Student: How does an antibody grip a surface that mixes exposed hydrophobic side chains, loop backbone in need of hydrogen bonds, and charges of both signs? That is the problem posed by this site on the EfeO-type cupredoxin-like domain-containing protein of Methylocystis echinoides.

The target is: MCDPAAASTTVVIEKFAFSPAEISAPVGARILFLNRDQAPHAVVGENVNGEVFHSQEHIEEDGTYSVELTTPGEIEFHCGVHSAMKGRITVSK

The starting Fv is: VH: QVQLQQSGAELVRPGTSVKMSCKAAGYTVEDLFLGWIKQRPGHGLEWIGDILLASDVANYNEKFKVKATLTADTSSVTAYMQLSSLTSEDSAIYYCTREEPYDKYYWGQGTLVTVSA VL: DIVMTQSPSSLAMSVGQKVTLSCKSSQSLYSSFNKSNKLAWYQQKPGQSPKMLVYFASKRFSGVPDRFIGSGSGTDFTLTISSVQAEDLADYFCQQNMRGRLTFGAGTKLELK

Tutor: All structures and outcomes here come from computational prediction rather than measurement, so real binding may differ. Numbering runs sequentially along each chain. Binder residues carry VH or VL, and the rest are the target's. Each candidate is compared with the baseline, the best design so far.

Student: Would VH Y102W/VL S32F lose grip on the target?

Tutor: No, its predicted grip stays about the same. Tryptophan at VH 102 keeps tyrosine's packing and backbone hydrogen bond with V81. VL 32 trades serine's hydrogen bonds to E51 and H54 for packing and a backbone bond with E51. Neither replacement is kept.

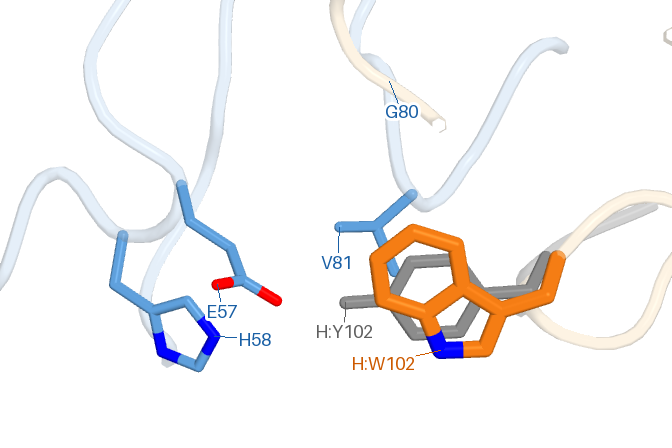
VH Y102W, with the old side chain gray, the new one orange, and target E57, H58, G80 and V81 blue. Each close-up shows one of several predicted models, with close polar atoms joined by dashes; the text follows the consensus of the predictions, so the two can differ.

Student: How does binding shift, if at all, with VH L52Y/Y105Q?

Tutor: It shifts downward in the prediction. VH Y52 adds K15 to leucine's contact with F16, but VH Q105 loses tyrosine's hydrogen bond to S83. VH E99 also lets go of the S83 and A84 backbone, so disturbing this polar network may be the cost.

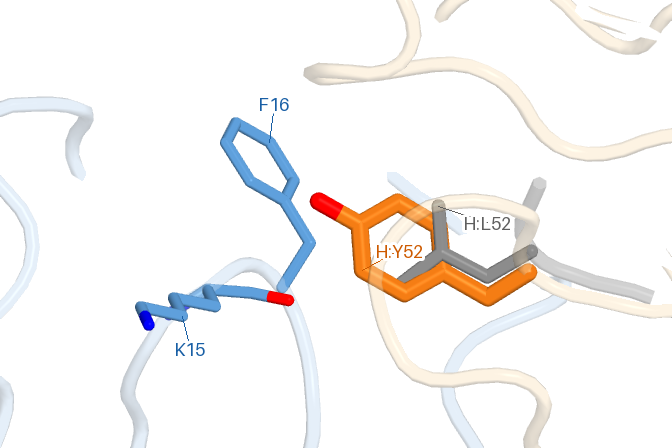
VH L52Y beside target K15 and F16.

Student: Does VH P101L/VL S32T reduce affinity?

Tutor: Yes, it reduces predicted affinity. VH L101 reaches H82 as well as proline's partner V81, while VL T32 keeps the hydrogen bond to E51 and loses that to H54. Removing proline may loosen the loop, but the replacements can't be judged separately.

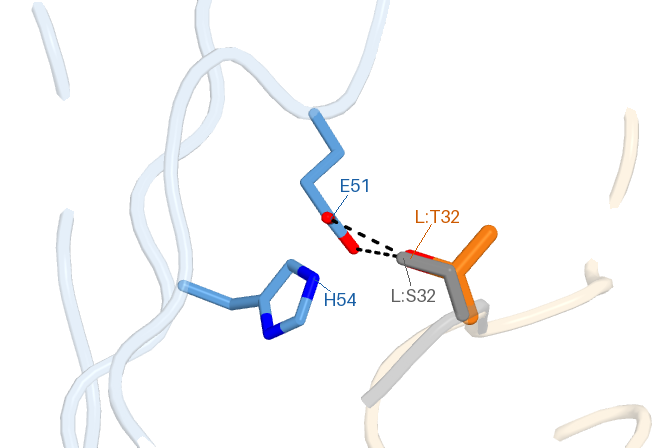
VL S32T with target E51 and H54.

Student: Tighter or looser after VH D31N/L52F?

Tutor: Looser, as modelled. VH 31 still rests against F16, and VH F52 touches K15 in addition to leucine's partner F16. These contacts don't explain the decline.

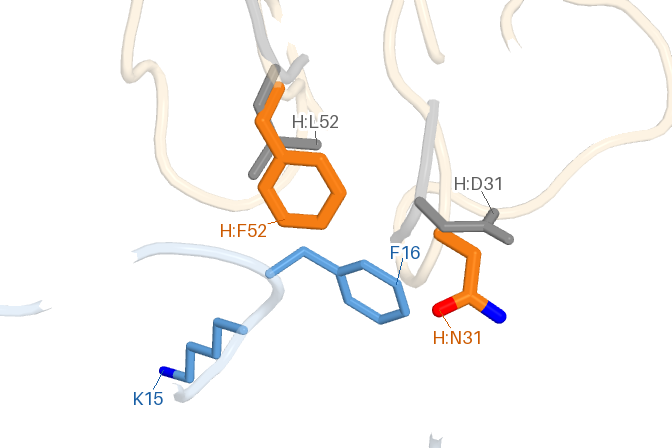
VH D31N/L52F near target K15 and F16.

Student: How does VL S32K/F33Y change binding?

Tutor: It boosts predicted binding, and this becomes the baseline. VL K32 gives up serine's bonds to E51 and H54, instead lying against E51 and bonding to it through the backbone. VL Y33 keeps the ring's contacts with A42, V44, H54, E57 and G80 and adds a hydrogen bond to the E57 backbone. Either that bond or a positive charge near E51 could help.

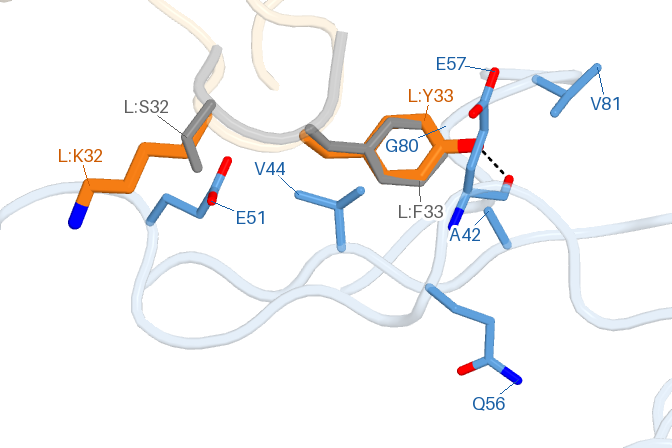
VL S32K/F33Y among target A42, V44, E51, E57 and G80.

Student: Is VL Y33S/R99L expected to increase affinity?

Tutor: No, little change is expected, so the baseline stands. VL S33 only grazes the patch tyrosine covers. VL L99 keeps arginine's contact with E46 but loses its bond to the N47 backbone, and VL K32 exchanges its E51 bond for contact with H54. Why these losses cost so little is unclear.

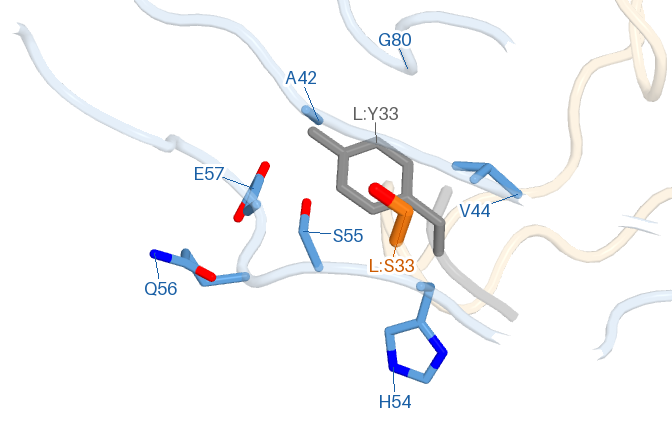
VL Y33S facing target A42, V44, H54 and E57.

Student: Would VH Y102S/VL R99K lose grip?

Tutor: Yes, its grip is predicted to loosen. VH S102 makes no lasting contact, whereas tyrosine holds V81 and, in this baseline, bonds to H58. VL K99 still touches E46 but drops the N47 bond. The bonds from VH Y105 to S83 and VL N34 to G80 also disappear, suggesting a wider disturbance along that target loop.

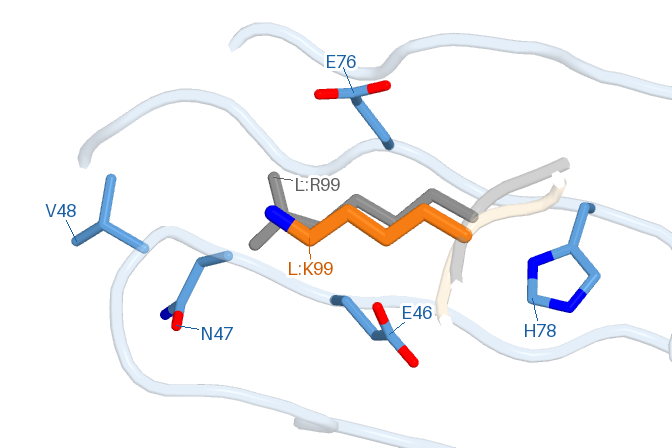
VL R99K near target E46, N47, V48, E76 and H78.

Student: Can you tell me how binding shifts with VL N34H/M98K?

Tutor: It shifts upward in the prediction, and both replacements join the baseline. VL H34 keeps asparagine's bond to the G80 backbone and also packs there. At VL 98, a methionine that only brushes E46 and H78 becomes a lysine salt-bridged to E46, and VL R99 leaves N47 to bridge E46 too. Better charge pairing is a plausible reason, though the histidine may contribute.

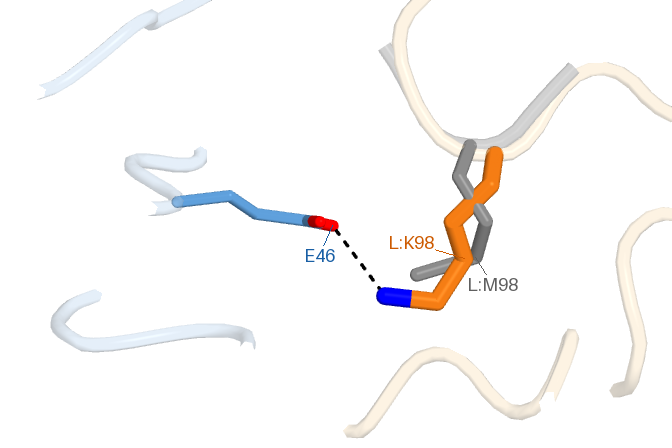
VL M98K beside target E46.

Student: Does VH L52N/Y102L reduce affinity?

Tutor: No, computed affinity stays about level, and the baseline is unchanged. VH N52 has only a faint hold on F16, while VH F33 gains contact with H82. VH L102 loses the H58 bond and V81 packing but retains the backbone bond to V81, which may matter more than the ring.

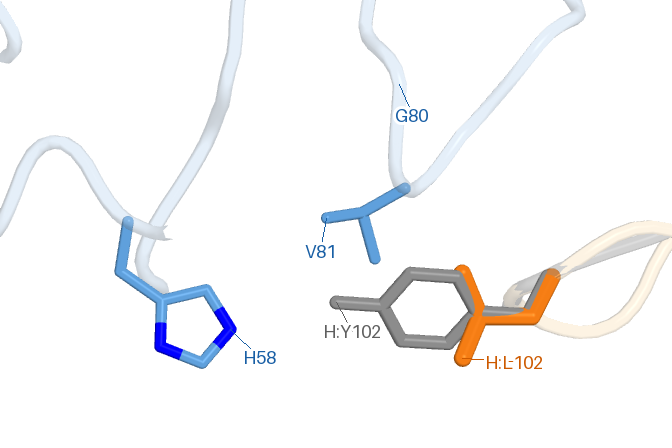
VH Y102L with target H58, G80 and V81.

Student: Tighter or looser after VH E99W?

Tutor: Far looser, by prediction. The glutamate hydrogen-bonds to S83 and to the backbone of S83 and A84. With tryptophan, no reliable bound arrangement emerges. A bulky ring probably can neither fit there nor replace a carboxylate as a hydrogen-bond acceptor.

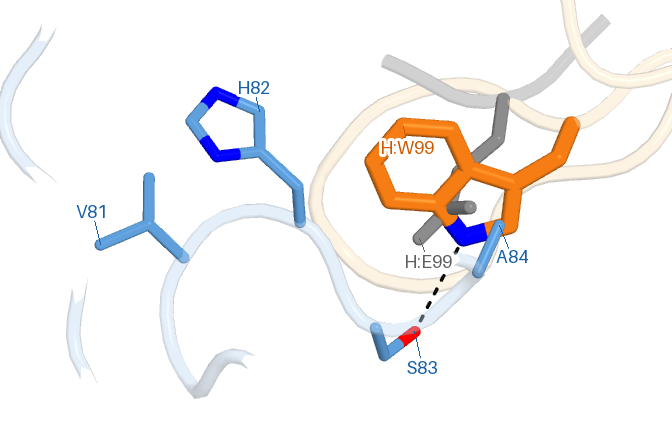
VH E99W beside target V81, H82, S83 and A84.

Student: Briefly, how does VL Y33R change binding?

Tutor: It severely erodes predicted binding. Tyrosine covers the patch around A42 and V44, but the arginine candidate cannot be placed on the target with confidence. That partly hydrophobic surface may be a poor place to bury a charge, even with E57 nearby.

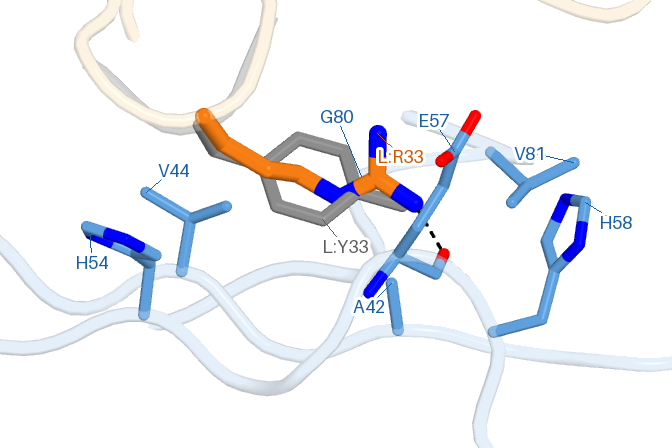
VL Y33R with target A42, V44, H54 and E57.

Student: Is VL G100E expected to increase affinity?

Tutor: No, essentially no change is expected, and it isn't kept. The glutamate preserves glycine's backbone bond to K86 and adds packing there, but sits near the like-charged E76. Salt bridges from VH D50 to K86 and VL R101 to E76 break, while VL R99 forms one with E76. Gains and losses may cancel.

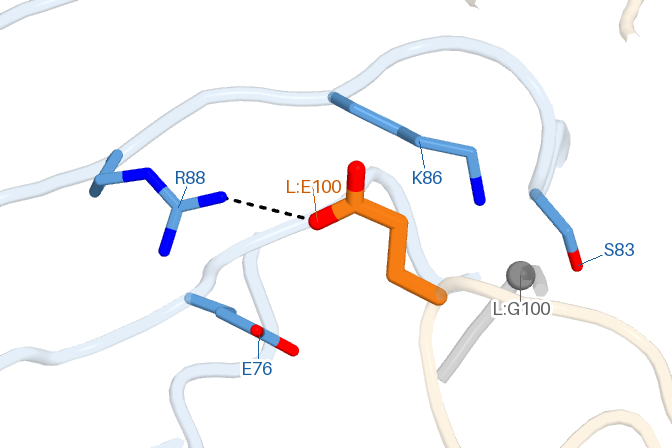
VL G100E among target E76, S83, K86 and R88.

Student: If VL Y33F/N97D were made, would it lose grip?

Tutor: Yes, its modelled grip loosens. VL F33 covers the same patch but lacks tyrosine's bond to the E57 backbone. VL D97 still bonds to S83, though it brings a negative charge to a residue that VH E99 also holds. Either could be responsible.

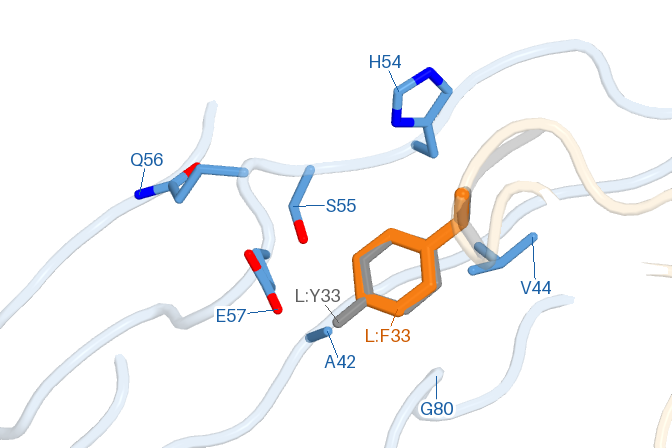
VL Y33F against target A42, V44, H54, E57 and G80.

Student: How does binding shift, if at all, with VH L52T?

Tutor: Predicted binding shifts upward, making this the baseline. Threonine keeps leucine's contact with F16, and the gains appear around it: VH A54 meets K15, VH S55 bonds to the K15 backbone, and VH F33 reaches H82. The shorter, branched side chain may let its loop settle closer while still holding F16.

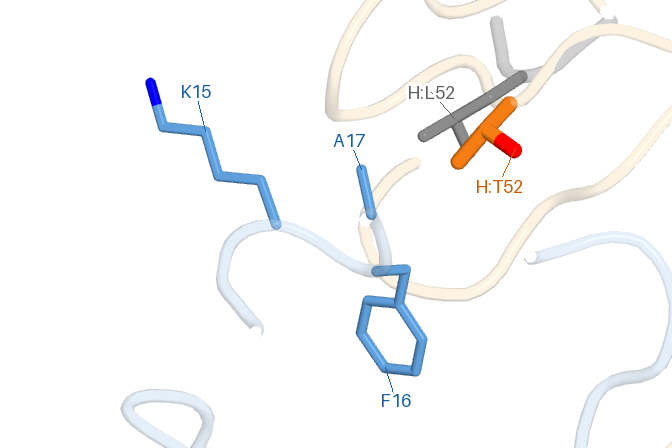
VH L52T beside target K15, F16 and A17.

Student: Does VL Y33L reduce affinity?

Tutor: No, it leaves predicted affinity about as is, and tyrosine stays. Leucine covers the same patch without the hydrogen bonds to E51 and E57, suggesting that nonpolar packing can suffice here.

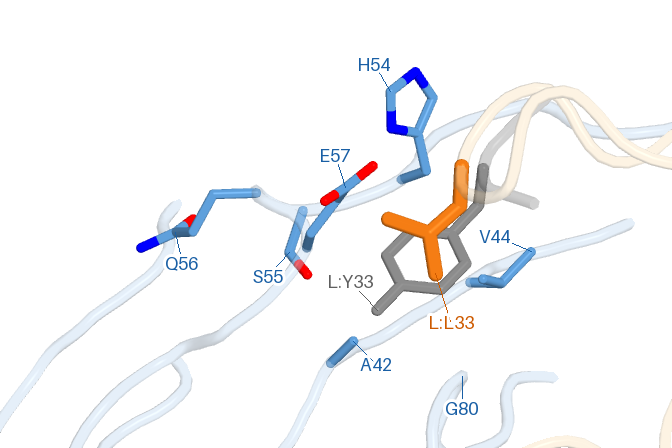
VL Y33L against target A42, V44, H54, E57 and G80.

Student: Tighter or looser after VL Y33T/N97H?

Tutor: Much looser in the prediction. VL T33 retains only V44 of tyrosine's partners, and VL H97 loses asparagine's bond to S83. VH D103 gains a bond to S83, but VH E99 and VH Y105 lose bonds to it, and VH P101 leaves V81. Since a candidate with serine at VL 33 holds level, I suspect histidine crowds S83, though that replacement is not isolated.

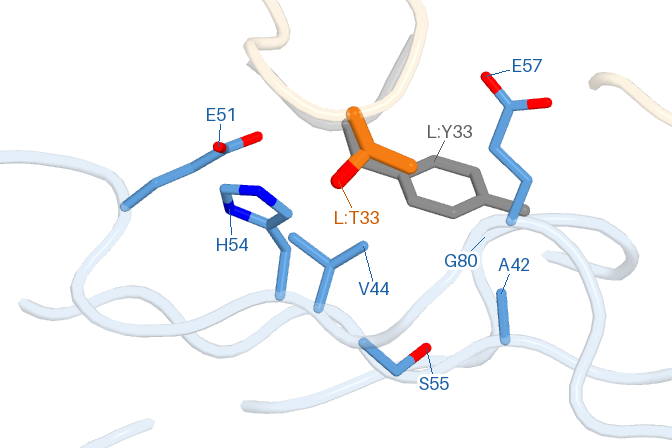
VL Y33T near target A42, V44, E51, H54 and E57.

Student: In short, how does VL S31F change binding?

Tutor: It sharply erodes computed binding. Serine only skims E51, whereas phenylalanine lies against V44 and H78. Meanwhile VH Y102 loses its H58 bond, VL K32 its E51 bond, and VL H34 its packing against G80. Making room for the ring probably displaces other binder residues.

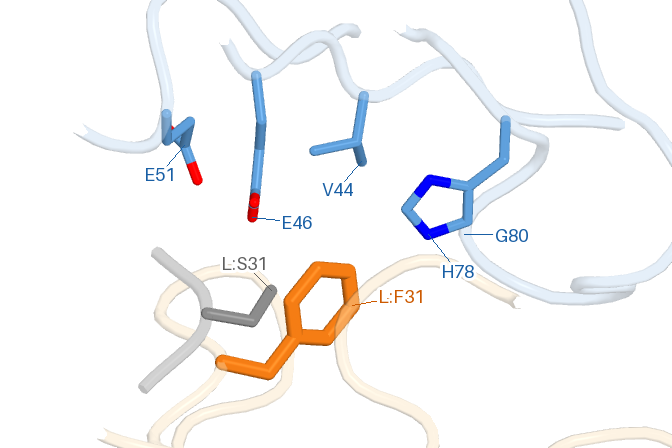
VL S31F among target V44, E46, E51, H78 and G80.

Student: Is VL G100Q expected to increase affinity?

Tutor: No, about the same affinity is expected, so glycine stays. Glutamine trades the backbone bond to K86 for packing against E76 and K86 and bonds to the F77 and G87 backbone. However, VH W47 leaves K86, VH D50 leaves A84, and VH D103 replaces VH Y105 at S83. It looks like an even exchange.

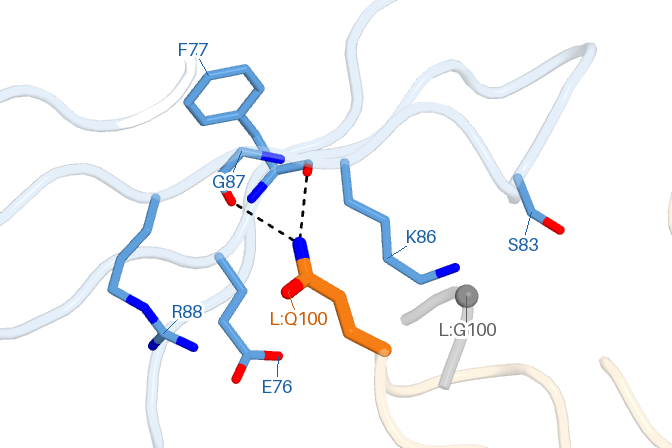
VL G100Q with target E76, F77, K86 and G87.

Student: Which design comes out best overall?

Tutor: The one carrying VH L52T and VL S32K/F33Y/N34H/M98K. It is predicted to bind far better than the start, with a confidently modelled interface.

Its sequence is: VH: QVQLQQSGAELVRPGTSVKMSCKAAGYTVEDLFLGWIKQRPGHGLEWIGDITLASDVANYNEKFKVKATLTADTSSVTAYMQLSSLTSEDSAIYYCTREEPYDKYYWGQGTLVTVSA VL: DIVMTQSPSSLAMSVGQKVTLSCKSSQSLYSKYHKSNKLAWYQQKPGQSPKMLVYFASKRFSGVPDRFIGSGSGTDFTLTISSVQAEDLADYFCQQNKRGRLTFGAGTKLELK

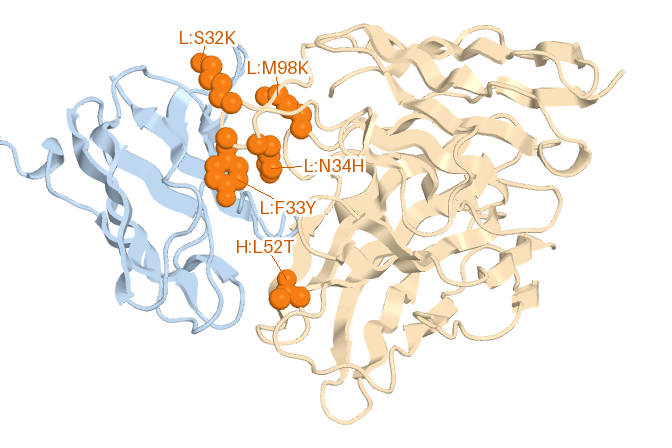
The final complex, with the target pale blue, the binder pale orange, and side chains that differ from the start as orange spheres.

Student: So what does this target want from a binder?

Tutor: The predictions favor a polar network around S83 and A84, built on glutamate at VH 99 with support from VL N97 and VH Y105. Beside it, they favor a sizeable residue at VH 102 that keeps the backbone bond to V81. They favor threonine at VH 52 against F16, where VH F33 also packs, and an uncharged side chain such as tyrosine or leucine at VL 33 over A42 and V44. The preferred design also pairs VL K32 with E51, VL H34 with G80, and VL K98 and VL R99 with E46, though the gains there come from paired replacements.

They disfavor tryptophan at VH 99, arginine at VL 33 and phenylalanine at VL 31, and, less certainly, aromatic rings at VH 52 or replacements of VL N97. Extra contacts, as at VL 100, bring no predicted benefit when established ones are lost in return.